Side-chain swaps in a nanobody against a virulence factor domain-containing protein

The site on this Pseudomonadota protein posed a mixed chemical problem. Its helices, strands and loop placed acidic and basic groups beside methionines and aromatic rings, so a binder had to cover greasy surface without burying unpartnered polar atoms. All structures and binding outcomes here were predicted by computer, and none was measured.

Target sequence: MEKVIVCWRDVPAQVIIKHRRKRATVELSERFQKAIDKAAMRAGKADSDAYMEDWCRRSSPHAGVGSLEDIAKNVADSIESDYSDDVLSKMVADVGYRVR

Starting nanobody: QVQLVESGGGLVQAGDSLRLSCAASGRTSSIKYMAWFRQAPGKEREFVAAISWSIGSAYYADSVRGRFTISKDNAKNTVNLRMNSLKSEDTAIYYCAAGSNLYYLLKQLGGGYDYWGQGTQVTVSS

Predicted complex (target, then binder):
Amino acid sequence: MEKVIVCWRDVPAQVIIKHRRKRATVELSERFQKAIDKAAMRAGKADSDAYMEDWCRRSSPHAGVGSLEDIAKNVADSIESDYSDDVLSKMVADVGYRVR
Amino acid sequence: QVQLVESGGGLVQAGDSLRLSCAASGRTSSIKYMAWFRQAPGKEREFVAAISWSIGSAYYADSVRGRFTISKDNAKNTVNLRMNSLKSEDTAIYYCAAGSNLYYLLKQLGGGYDYWGQGTQVTVSS
């Protein structure tokens, strides 16, 4: 099965799990979209075409058990844990990028 | 259940300014974005502007950027569109929209919004 993370620059927004023409989608909590909006404003991306250019999809093979919905939720929960409010604040300051 | 009511449309001359307002009522706590779309006769509905309800970041179609300004008043649950330097090409029915997902809307015209107003006519004479 396939895991797809929909991101604006490095900020994740949505998890998609695909298997055999079926999919499950989980939206991340509102704080991620708020971070994207703040980062986009900071980056001067008020033009809708310019804003859309920075959306991307990051696909990878994924192994999991249970329903696609459960697998998607588990991936989303892991992302929620990994991206604290402090991490997102730093990403906003770096205009949507995660500094290494 | 959210109801959206547009106002402020009318007939103006090219070069004039006009201000549209959209009032939201009902269960508005789920609204994350408010937006304006427009549809000219014989054309598909197109995106004009959107604003993030909580953050206030604004997004514009290229055709209106620099001329139109979207703003919000959270206390009144309203969004406004100030339209400057109007052109005959701006003639359309203007629709207010509210919803939760800007990405789908910008990717698929008309998608990703839960609620739409009935529209207000703007006519720009040359």
């Amino acid at each position: 099965m396939e895991k797809v993370i929909v991101c604006w620059r490095d900020v994740p927004a949505q998890v998609i799990i695909k298997h055999r023409r079926k999919r499950a989608t989980v939206e991340l909590s509102e704080r991620f979209q708020k971070a994207i909006d703040k980062a986009a404003m900071r980056a001067g991306k008020a033009d809708s075409d310019a804003y859309m250019e920075d959306w991307c999809r990051r696909s990878s093979p994924h192994a999991g058990v249970g329903s696609l919905e459960d697998i998607a939720k588990n991936v989303a929960d892991s992302i929620e844990s990994d991206y604290s409010d402090d991490v997102l604040s730093k990403m906003v300051a770096d205009v949507g990028y995660r500094v290494r | 259940q959210v109801q959206l009511v547009e106002s402020g449309g009318g007939l103006v001359q090219a070069g004039d300014s006009l201000r549209l307002s959209c009032a939201a009522s009902g269960r508005t706590s789920s609204i994350k974005y408010m937006a304006w779309f427009r549809q000219a006769p014989g054309k598909e509905r197109e995106f004009v502007a959107a604003i993030s309800w909580s953050i206030g970041s604004a997004y514009y179609a290229d055709s209106v950027r620099g001329r139109f300004t979207i703003s919000k008043d959270n206390a009144k649950n309203t969004v406004n569109l100030r339209m400057n330097s109007l052109k005959s090409e701006d003639t359309a029915i203007y629709y207010c929209a509210a919803g939760s997902n800007l990405y789908y809307l910008l990717k698929q015209l008309g998608g990703g919004y839960d609620y739409w107003g009935q529209g207000t006519q703007v006519t720009v004479s040359s």

Numbering ran sequentially along each chain, without an antibody numbering scheme. A script chose the swaps, and each candidate was built from and compared with the best design so far.

(1) N101S shortened a CDR3 asparagine that only grazed target E27. The candidate ranked better and was carried forward. The serine kept no steady contact, while binder Y104 settled against target Q14 and binder S57 lost its packing on target D37. The smaller side chain may have helped indirectly, by letting the loop adjust.

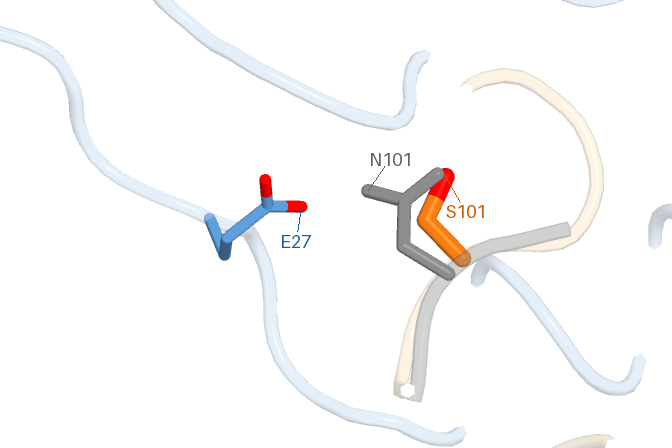
N101S beside target E27, with the old side chain in gray, the new one in orange and target residues in blue. Here and below, any dashes link polar atoms that lie close in one sampled model; the text goes by what most predictions agree on, which may be fewer bonds.

(2) K32Y/G111D replaced a CDR1 lysine salt-bridged to target E30 and a CDR3 glycine with no lasting contact. The pair was computed to be strongly unfavorable. Y32 had no stable partner, and D111 paired with target R23. The pose shifted, costing binder Y60 its backbone hydrogen bonds to target A46 and S48, and binder L106 its contact with target Y51. The new salt bridge may have pulled the nanobody askew, but neither swap was isolated.

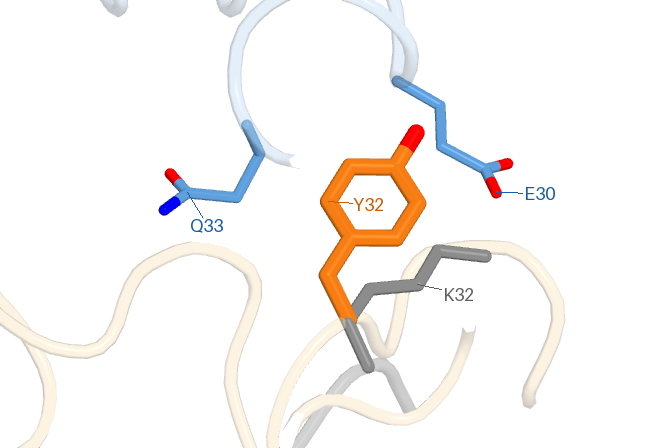
K32Y with target E30 and Q33.

(3) Y59F removed the hydroxyl from a CDR2 tyrosine that hydrogen-bonded to target D37 and lay against M41 and Y51. Binding was predicted to be much weaker. The ring still met target Y51 and now touched A46, but the D37 bond and M41 contact were gone. The hydroxyl probably both satisfied the carboxylate and positioned the ring.

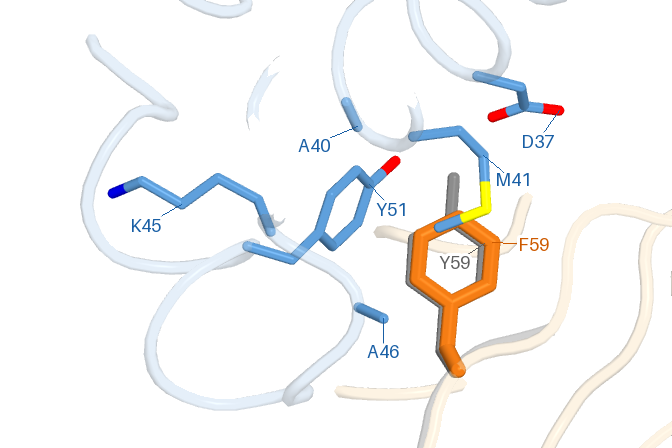
Y59F among target D37, M41, A46 and Y51.

(4) Y33R/Y59D put charges in place of the tyrosines bonded to target D37, of which Y33, in CDR1, also bonded to target Q33. The candidate ranked far lower, and no reliable binding geometry emerged. An aspartate near target D37 might be repelled, although the effects of the swaps could not be separated.

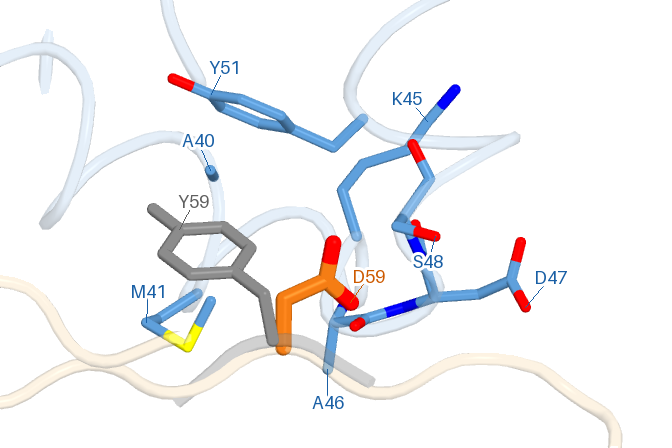
Y59D laid onto the earlier pose, near target M41, D47 and Y51.

(5) Y59A cut away both the hydroxyl that met target D37 and the ring that covered M41 and Y51. It ranked much worse, with no dependable placement on the target. Together with Y59F, this suggested that the position needed the whole tyrosine.

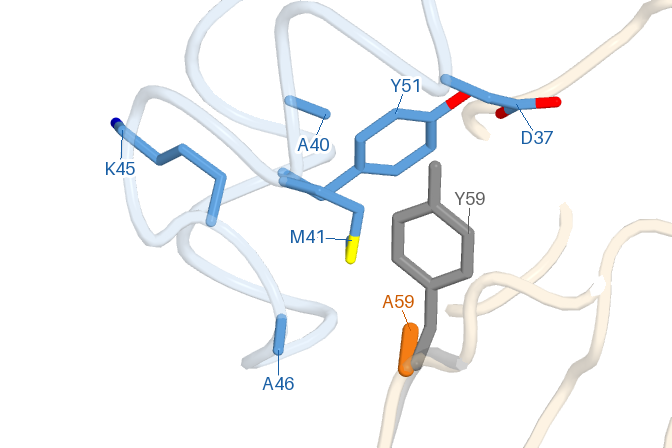
Y59A superimposed on the earlier pose, with target D37, M41 and Y51.

(6) Y103K replaced a CDR3 ring resting on target V6, M52 and W55. The swap was computed to be highly unfavorable, and the arrangement of the complex became uncertain. A flexible, charged chain was probably a poor substitute for a flat ring on this hydrophobic patch.

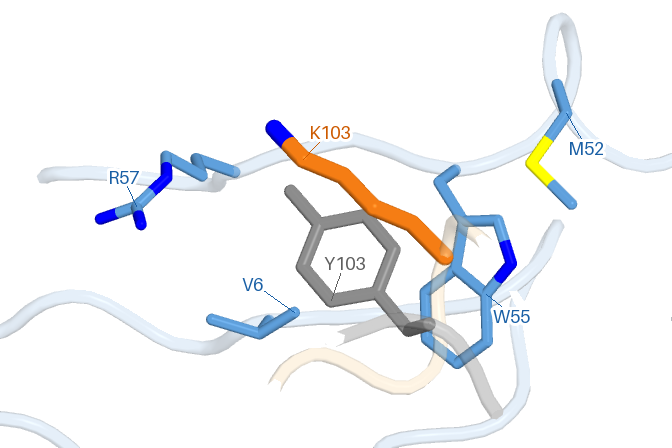
Y103K with target V6, M52, W55 and R57.

(7) L102I/Y103G altered a CDR3 leucine lying on target Y51 and removed the neighboring side chain from target V6, M52 and W55. The candidate was predicted to bind far more weakly and lacked a credible pose. Glycine would leave the patch bare and loosen the loop, but any contribution from isoleucine remained unknown.

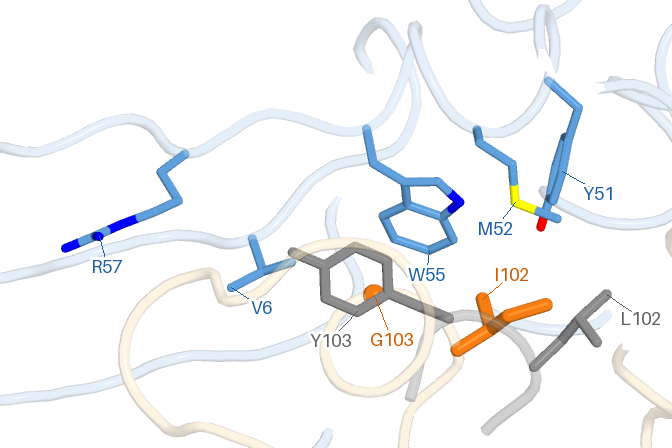
L102I/Y103G facing target V6, Y51, M52 and W55.

(8) L106F enlarged a CDR3 leucine nestled against target S48, Y51 and M52. It ranked far worse, and no convincing complex was obtained. Both side chains were hydrophobic, so the likely difficulty was fitting a wide, rigid ring into that space.

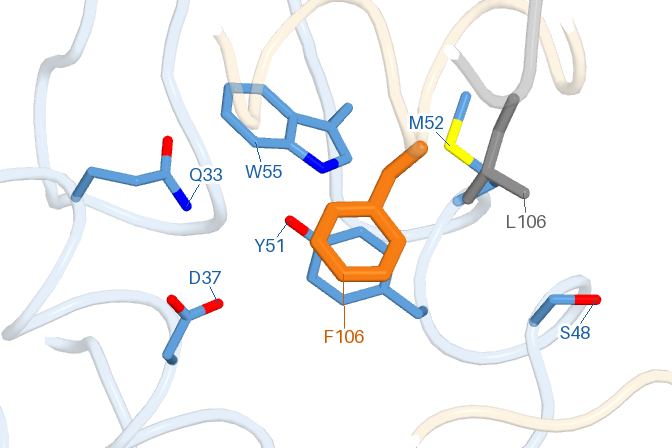
L106F placed on the earlier pose, beside target S48, Y51 and M52.

(9) Y103D substituted a short acid for the ring covering target V6, M52 and W55. Predicted binding was much weaker, with the orientation unresolved. Since opposite charges had both fared badly here, lost nonpolar coverage seemed a better explanation than the sign of the charge.

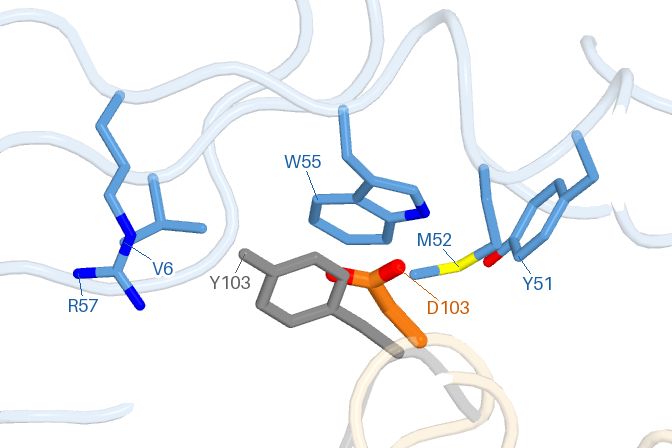
Y103D overlaid on the earlier pose, with target V6, M52, W55 and R57.

(10) Y59F/Y103T removed the hydroxyl bonded to target D37 and shrank the side chain on target V6, M52 and W55. The pair ranked much lower and gave no trustworthy pose. Y59F had been costly alone, so the result said little about threonine.

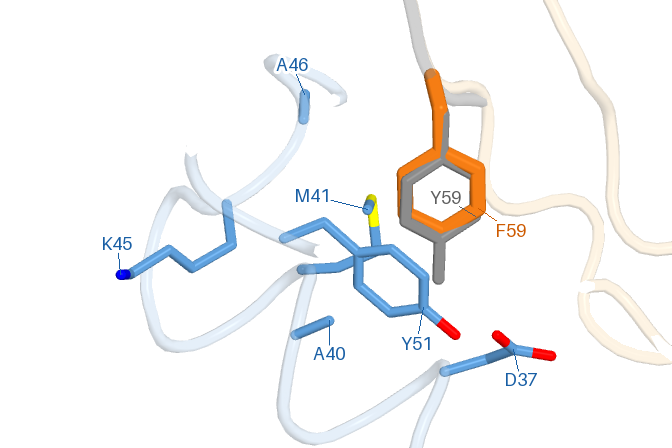
Y59F set onto the earlier pose, among target D37, M41 and Y51.

(11) K32Y/L106M exchanged the lysine paired with target E30 and the leucine against target S48, Y51 and M52. The candidate was predicted to bind more tightly and became the best design so far. Y32 packed on E30 without the salt bridge, and M106 kept the leucine's partners. Flexible methionine may have fitted where phenylalanine could not, though neither swap could be credited alone. K32Y was evidently tolerable here, which cast suspicion on G111D in candidate 2.

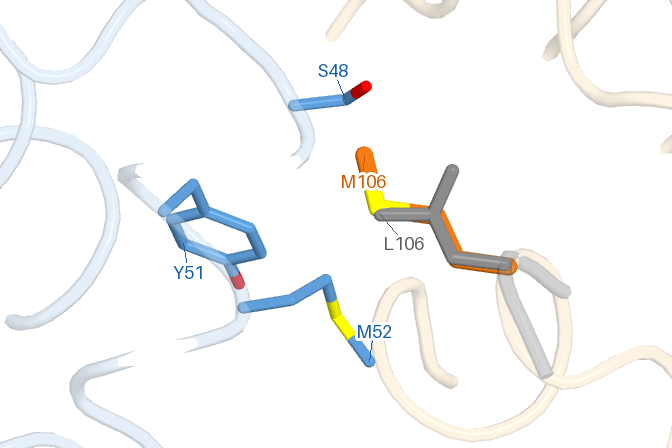
L106M against target S48, Y51 and M52.

(12) I55L moved the branch point of a CDR2 side chain touching target D37 and K38. The ranking was essentially unchanged, and isoleucine was retained. Leucine lay on target K34 and K38, while binder Y59 gained contact with target A46. Either isomer could apparently rest on the lysines' hydrocarbon stems.

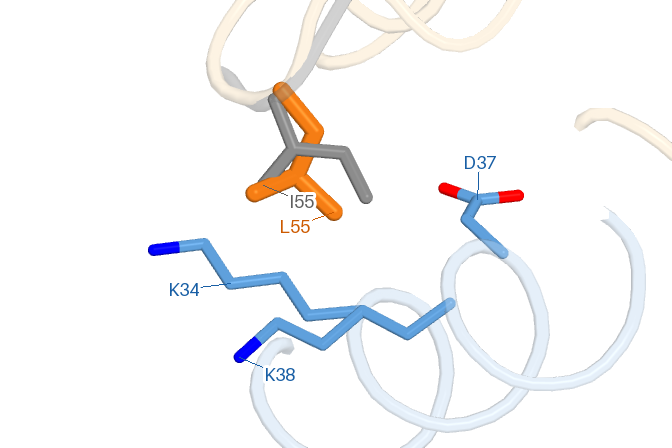
I55L with target K34, D37 and K38.

(13) Y33L replaced the tyrosine that hydrogen-bonded to target Q33 and D37 and leaned on D37. This was computed to be very unfavorable, leaving no well-defined binding mode. Leucine offered no donor to those polar groups, which probably mattered, although the ring was lost too.

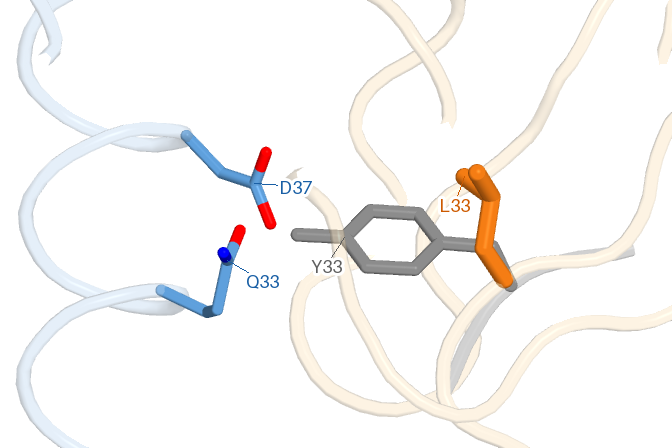
Y33L mapped onto the earlier pose, beside target Q33 and D37.

(14) Y32R/Y103R put arginines in place of the rings on target E30 and on target V6, M52 and W55. The candidate ranked far worse and could not be placed with confidence. Position 32 had previously accommodated a positive charge, so Y103R was the likelier cause, though it was not tested alone.

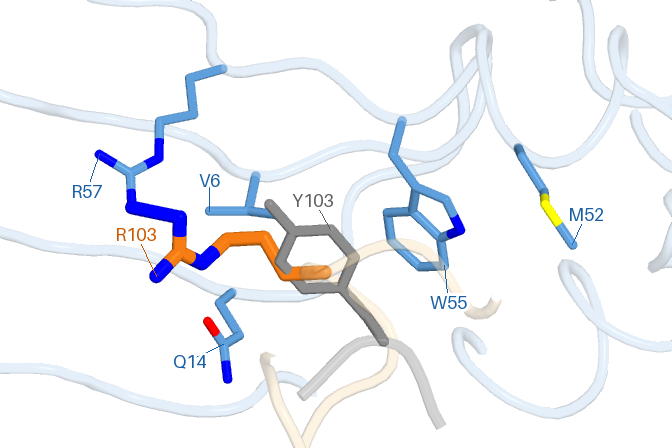
Y103R with target V6, M52, W55 and R57.

(15) L109E introduced an acid at a CDR3 position with no persistent target contact. The candidate ranked higher and was adopted. E109 only brushed target R57, but binder Y104 gained a hydrogen bond to that arginine, and binder K107 came close to it despite their like charges. The glutamate may have eased this crowding of positive charge.

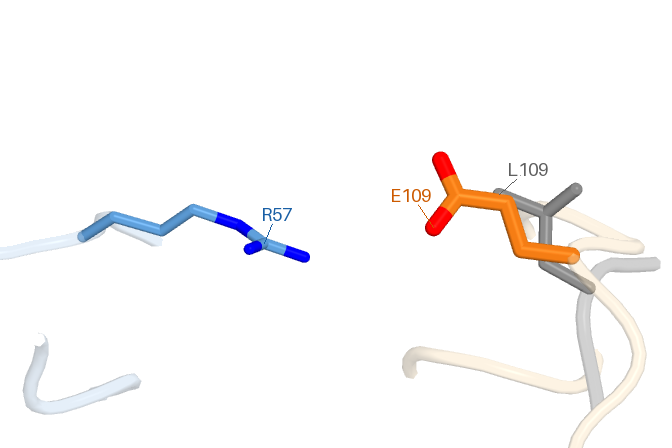
L109E near target R57.

(16) S57T/Y104T changed a CDR2 serine touching target M41 and a CDR3 tyrosine that lay on target Q14 and hydrogen-bonded to Q14 and R57. Binding was predicted to be far weaker. T104 bonded only to Q14, and binder K107 moved away from target R57. Binder T57 kept M41 and bonded to the backbone of target D37, while binder S52 gained packing on D37 and binder Y59 lost M41. The new contacts apparently did not make up for the lost ones.

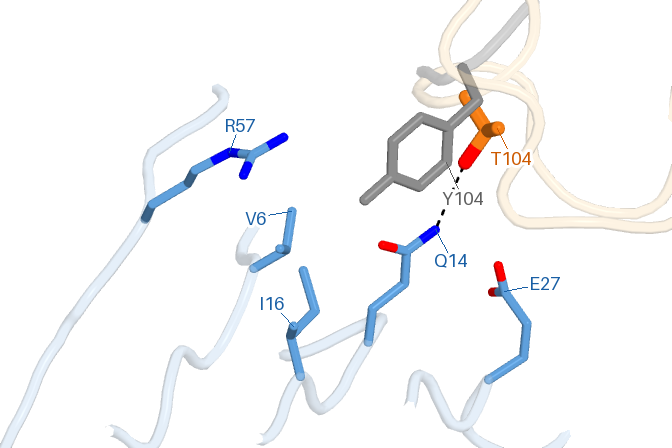
Y104T with target Q14, E27 and R57.

(17) Y104T by itself shortened the tyrosine spanning target Q14 and R57. It ranked worse. Threonine made only glancing contact with target Q14 and E27, binder K107 again left the arginine, and binder S57 regained packing on target D37. Threonine probably lacked the reach to span these strand residues. The loss was smaller than in candidate 16, suggesting that S57T had added to the cost there.

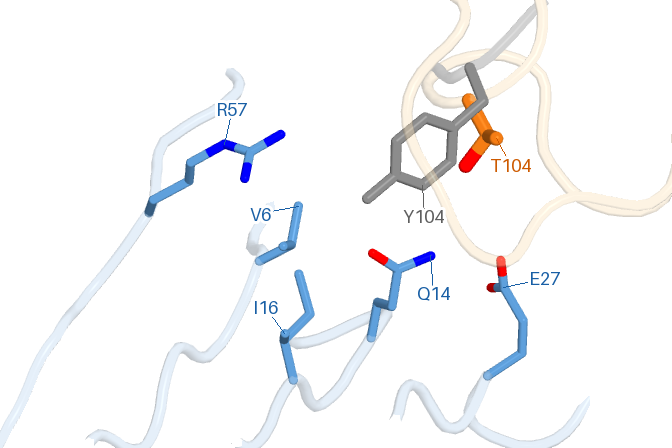
Y104T alone, among target Q14, E27 and R57.

The best design overall was candidate 15, carrying K32Y/N101S/L106M/L109E. It ranked far better than the start, and its interface was predicted with confidence.

Final nanobody: QVQLVESGGGLVQAGDSLRLSCAASGRTSSIYYMAWFRQAPGKEREFVAAISWSIGSAYYADSVRGRFTISKDNAKNTVNLRMNSLKSEDTAIYYCAAGSSLYYLMKQEGGGYDYWGQGTQVTVSS

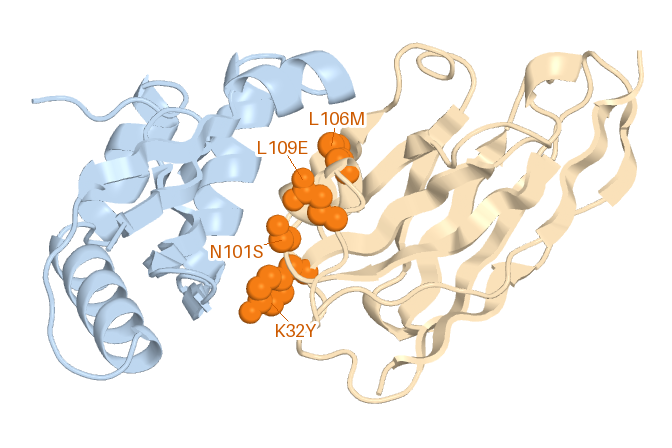
The final complex, with the target in pale blue, the binder in pale orange and side chains differing from the start as orange spheres.

The predictions favored a binder that surrounded target D37 with hydroxyl donors, supplied by Y33, S52 and Y59, and covered the neighboring hydrophobic surface with CDR3. There, Y103 lay on target V6, M52 and W55, L102 lay on target Y51, and position 106 suited leucine or methionine. Binder Y104 reached target Q14 and R57, with an acid favored nearby at 109. Framework Y60 held the backbone of target A46 and S48, although it was never varied. Elsewhere the binder had some latitude, with lysine or tyrosine at 32, serine at 101 and either isoleucine or leucine at 55. The predictions argued against losing the tyrosines at 33 and 59, placing charged or small residues at 103, shortening 104, or forcing a rigid ring into 106.